Nanobody variants against a Kitasatospora anti-sigma factor antagonist

The target is an anti-sigma factor antagonist, or possibly one domain of it, from an unclassified Kitasatospora. The binder is a 115-residue nanobody.

Target sequence: MTGRASTGGLLAVSCSEERDGVVVCTVNGALDVQTAETLQGALRPRLAATPPPEVLAVDLRGVGFCDSTGLNALLLLRSEAERAGTSLRLAGVRPRVWRVLDTTETATMFAVHARAADIRPARTRSGAG

Starting nanobody: EVQLVESGGGLVQAGESLRLSCAASGSLSNVLREGWYRQPPGKQREGVAAILRNGRLVYAESVKGRFAISKANAKNTVYLQMNSLRPEDTAVYYCKVLMRGDAYWGQGTQVTVSS

The site takes in the target's P52–E54 loop, the helix carrying E82, the following loop and strand through G85 and S87, and the tail around R123. Numbering is sequential along each chain, with no antibody scheme, and all mutations are in the binder. Nothing is measured in a lab: every structure and outcome is a computed prediction.

1. G101F changes a CDR3 glycine that only grazes target R89 and A111. The modelled interface improves over the start, making this the running best. The phenylalanine lies against target M109, F110 and A111, probably covering a nonpolar patch that glycine leaves bare.

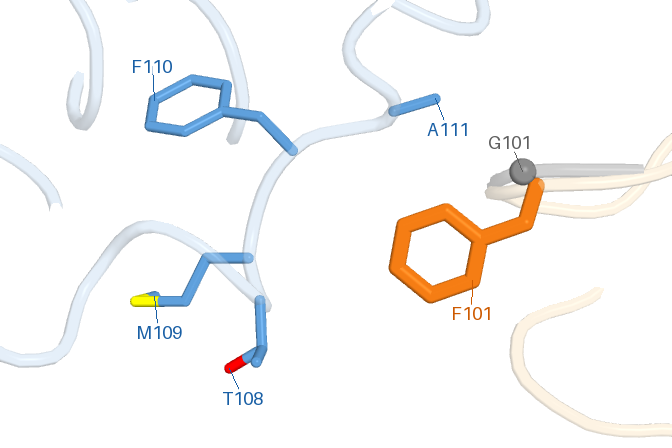
G101F beside target T108, M109, F110 and A111, with the old side chain gray, the new one orange and target residues blue. Here and below, any dashes link polar atoms that lie close in one sampled model; the discussion ignores those that don't recur across predictions.

2. R100P/F101E replaces that ring and a CDR3 arginine, which forms a salt bridge with target E82 and a backbone hydrogen bond to S87. The variant scores below the running best. Proline keeps the backbone bond but loses E82, and glutamate touches only A111. The missing charge pair and the acid on a nonpolar patch could each contribute.

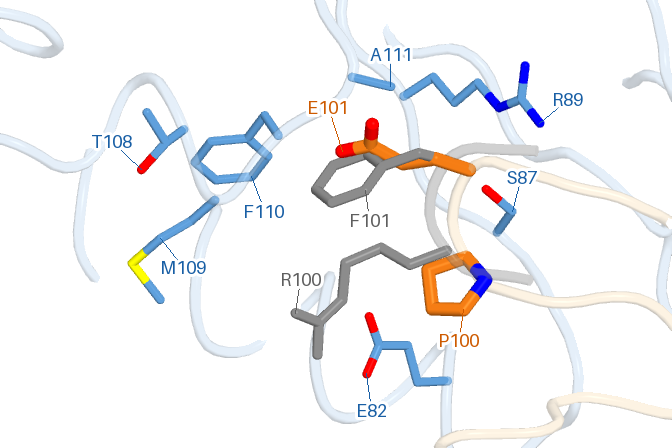
R100P/F101E with target E82, S87, M109, F110 and A111.

3. L32Y/Y104Q alters a CDR1 leucine nestled against target E82, G85 and S87, and a CDR3 tyrosine resting on target R125. The modelled interface deteriorates sharply. No reliable pose emerges, so crowding by the larger residue at 32 is only a guess, and the loss of Y104 may also matter.

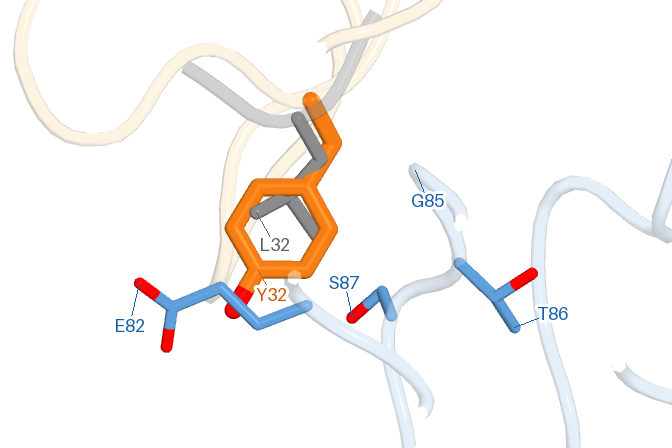
L32Y near target E82, G85, T86 and S87.

4. V58Y enlarges a CDR2 valine that contacts target P51. The variant scores about level with the running best and is not kept. Tyrosine spreads across target T50, P51 and P52. Aromatic rings often pair well with proline, but the wider contact brings no clear benefit here.

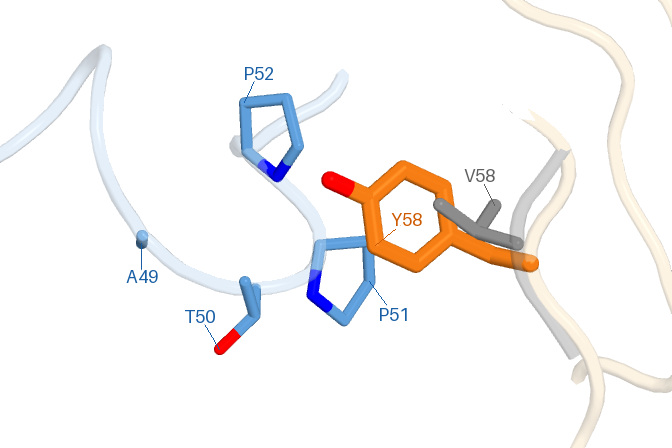
V58Y beside target T50, P51 and P52.

5. L52F/D102M changes a CDR2 leucine touching target P52 and a CDR3 aspartate salt-bridged to target R123. This is a poorer predicted binder than the running best. Phenylalanine finds no new partner, methionine merely rests against R123, and binder V58 loses target P51. Either the lost salt bridge or the bulky ring may be responsible.

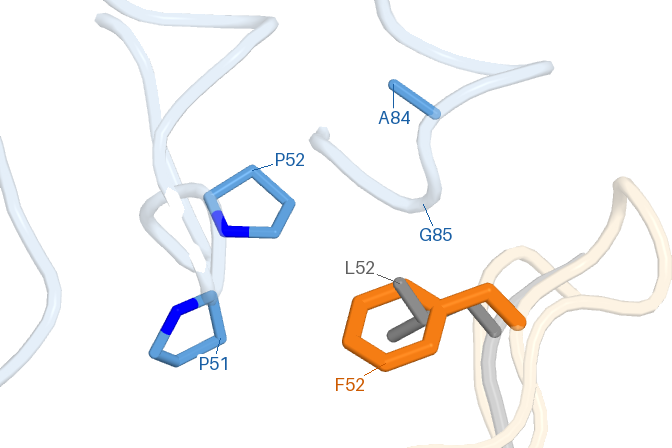
L52F with target P51, P52, A84 and G85.

6. L32R puts a charge in place of the leucine lying on target E82, G85 and S87. The variant scores far below the running best, with no dependable pose. Although E82 offers an opposite charge, this single mutation suggests that the spot suits a compact nonpolar side chain better than a long charged one.

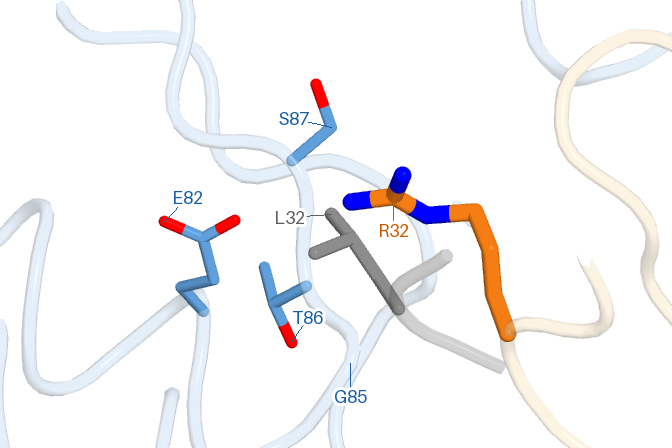
L32R near target E82, G85, T86 and S87.

7. R100N/F101L shortens the arginine paired with target E82 and the phenylalanine on target M109, F110 and A111. The modelled interface deteriorates. Asparagine hydrogen-bonds to E82 and keeps the backbone bond to S87, while leucine reaches only A111. A neutral bond and a smaller hydrophobe seem to be incomplete substitutes, though their effects cannot be separated.

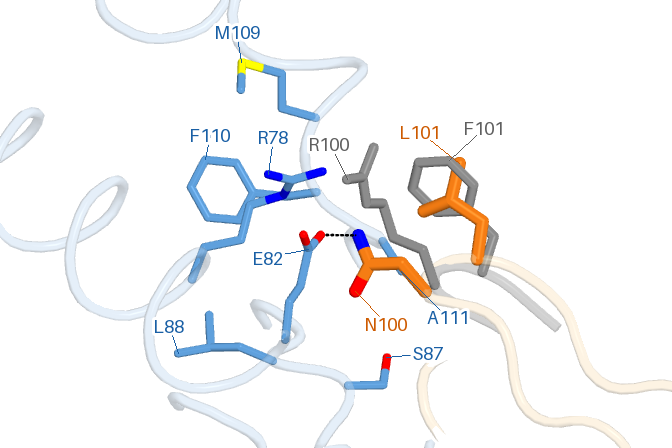
R100N/F101L with target E82, S87, M109, F110 and A111.

8. L52I/N54W changes two CDR2 residues: the leucine on target P52, and an asparagine that hydrogen-bonds to the backbone of target R83. The result is a much poorer predicted binder. Isoleucine adds a contact with target A84, while tryptophan stays against R83 without the hydrogen bonds. Losing those bonds at the helix end is a plausible cause, but isoleucine's branching may contribute.

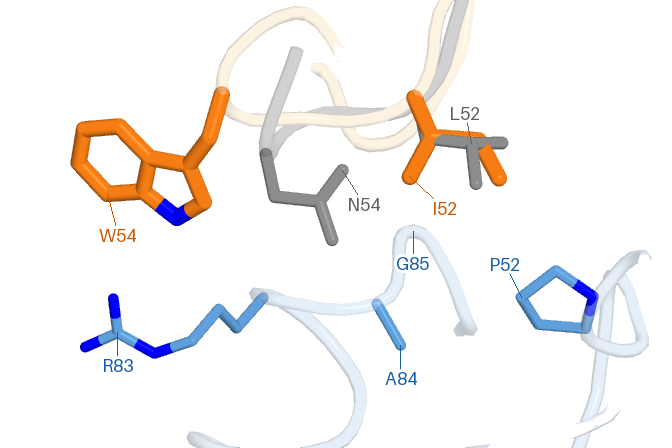
L52I/N54W with target P52, R83, A84 and G85.

9. R53D/D102W replaces a CDR2 arginine, now lying against target E82 and R83, and the aspartate paired with target R123. The variant falls far below the running best and has no trustworthy pose. An acid near E82 might be repelled, and tryptophan cannot form a salt bridge, but there are no contacts to test either idea.

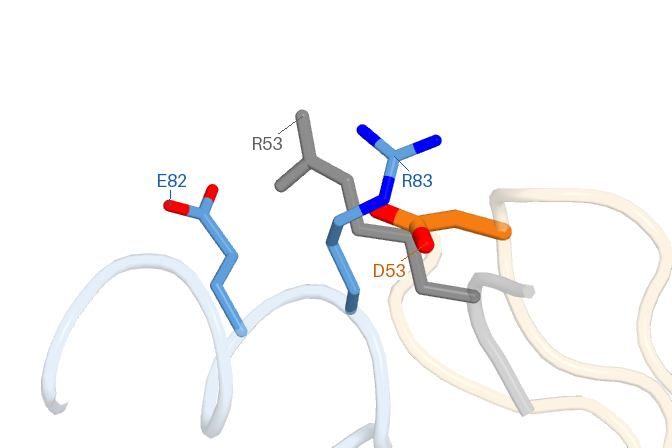
R53D near target E82 and R83.

10. L52M/R53K changes the leucine on target P52 and the arginine on target E82 and R83. The variant scores above the running best, and both mutations carry forward. Methionine reaches P52, A84 and G85, while lysine keeps the arginine's partners. Binder R33 also settles against target G85, and binder R56 bonds to the backbone of target A49. Methionine's flexible, unbranched chain may fit this turn more closely, though lysine could share the credit.

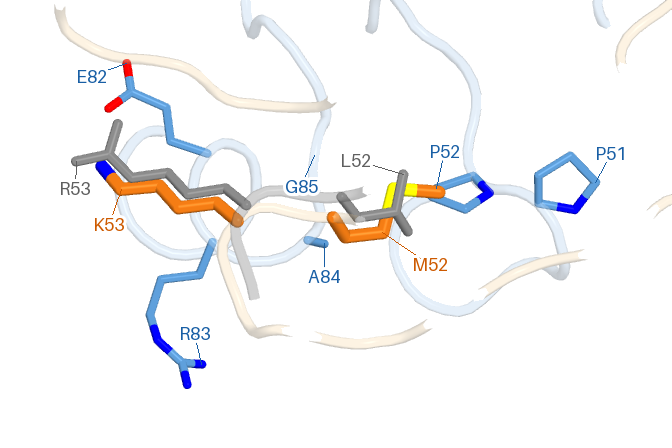
L52M/R53K with target P52, E82, R83, A84 and G85.

11. V58Y/A103D changes the valine on target P51 and a CDR3 alanine touching target A122. The modelled interface improves, and this becomes the running best. Tyrosine again covers target T50, P51 and P52, while binder R56 loses its hydrogen bonds to A49 and T50. The aspartate forms a salt bridge with target R120, despite sitting near the like-charged target E54. That bridge is the likelier source of the gain, since V58Y alone makes little difference in variant 4, albeit on an earlier background.

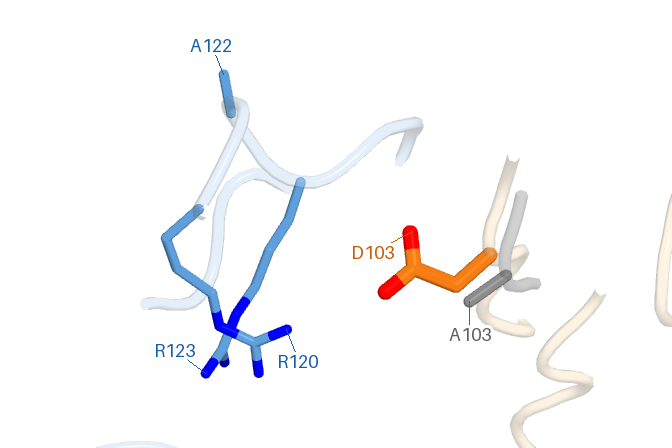
A103D beside target R120, A122 and R123.

12. M52L/D103S restores leucine in place of the methionine, which now contacts target A84 and G85, and replaces the aspartate paired with target R120. The variant scores well below the running best. Leucine touches P52 and A84 but misses G85, as does the packing of binder R33, and serine only rests on target A122. Both the looser fit and the lost salt bridge may count.

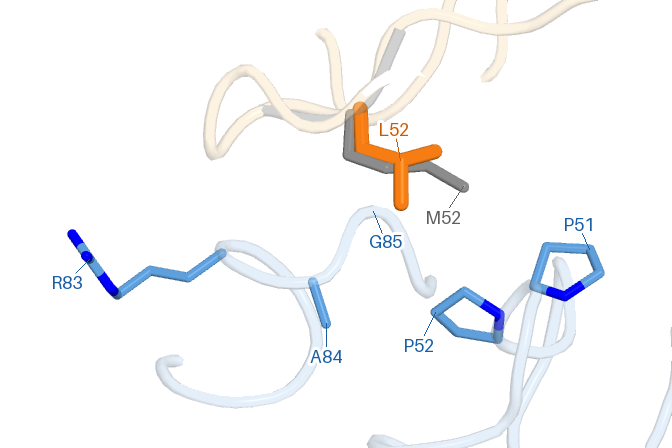
M52L with target P52, A84 and G85.

13. M52L/F101G reverts the methionine on target A84 and G85 and the phenylalanine now on target F110 and A111. Predicted binding is much poorer. Leucine touches only P52, and glycine skims S87, R89 and A111. Binder R33, K53 and R100 also lose packing against target G85, R83 and E82, respectively. The interface appears to loosen broadly, consistent with the ring's value in variant 1, though M52L may add to the loss.

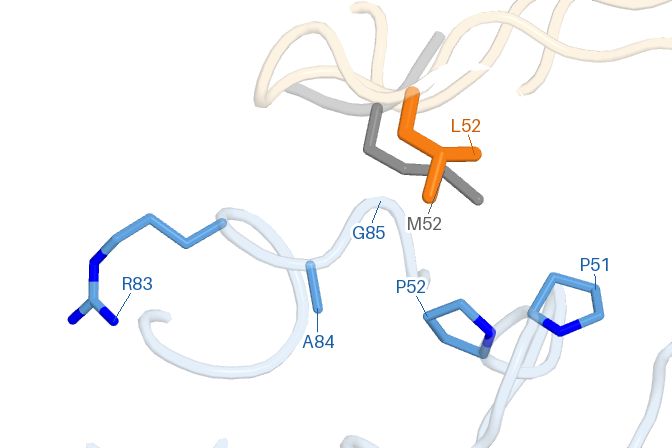
M52L near target P51, P52, A84 and G85.

14. L32F/D102T changes the leucine on target E82, G85 and S87, and an aspartate that by now only brushes target R89. The modelled interface deteriorates steeply. Phenylalanine keeps the leucine's partners, and threonine makes no stable contact. Binder L98 and F101 pick up target S87 and T108, while binder R100 loses its packing on E82. These shifts do not explain so large a drop, though every larger residue tried at 32 accompanies a heavy loss.

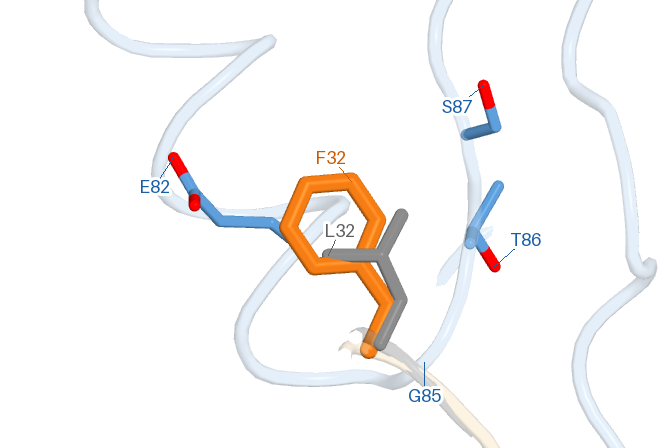
L32F with target E82, G85, T86 and S87.

15. R33L/N54H replaces a CDR1 arginine that hydrogen-bonds to the backbone of target P52, P53 and G85, and the asparagine bonded to target R83. The variant scores far below the running best. The nanobody adopts a different pose, with leucine on target W98 and histidine lacking a steady partner. The two sets of backbone bonds probably help fix the original orientation.

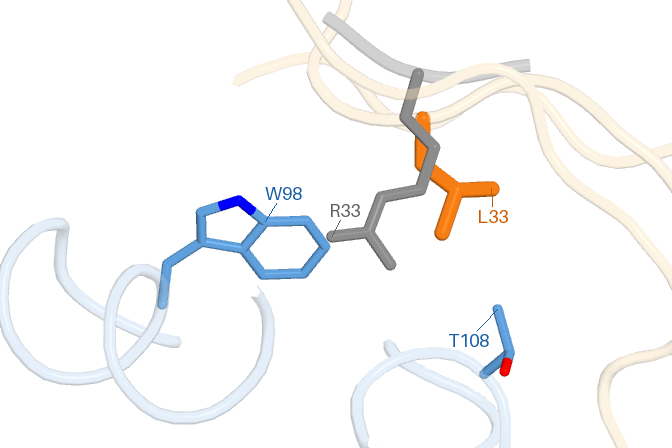
R33L with target W98 and T108, the old binder laid onto the new pose.

The overall best is variant 11, carrying L52M/R53K/V58Y/F101 from the glycine replacement G101F, together with A103D. It is a far better predicted binder than the start, with a confidently modelled interface.

Final nanobody: EVQLVESGGGLVQAGESLRLSCAASGSLSNVLREGWYRQPPGKQREGVAAIMKNGRLYYAESVKGRFAISKANAKNTVYLQMNSLRPEDTAVYYCKVLMRFDDYWGQGTQVTVSS

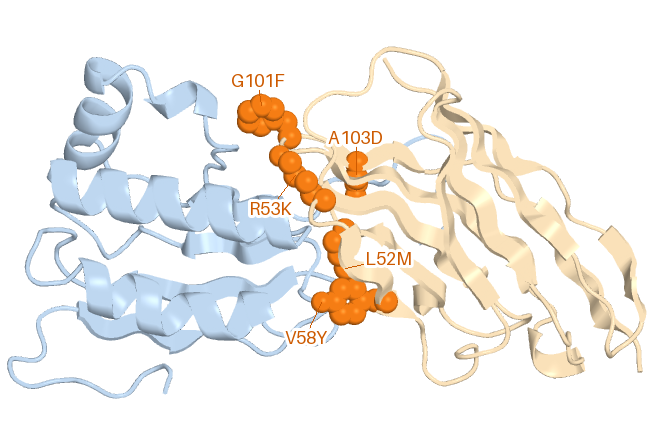
The whole final complex, with the target pale blue, the binder pale orange and side chains that differ from the start as orange spheres.

The predictions favor a binder that hydrogen-bonds to the target's exposed backbone, with R33 addressing P52, P53 and G85, and N54 addressing R83. Beside these, they favor a compact leucine at 32 against target E82, G85 and S87, and a flexible methionine at 52 against A84 and G85, with lysine at 53. An aromatic ring at 101 on target F110 and A111 is the one gain shown by a single mutation.

The favored charge pairs are binder R100 with target E82, D103 with target R120, and the unmutated K96 with target E54. Binder Y37 also hydrogen-bonds to target E54, and tyrosine at 58 is tolerated over the prolines.

The predictions argue against larger or charged residues at 32, small or acidic ones at 101, an acid at 53, and giving up the backbone bonds or salt bridges. Every replacement of binder D102 also accompanies a loss, although it has little target contact in the final model. Most of these cautions rest on paired mutations, so they are less certain for any one position.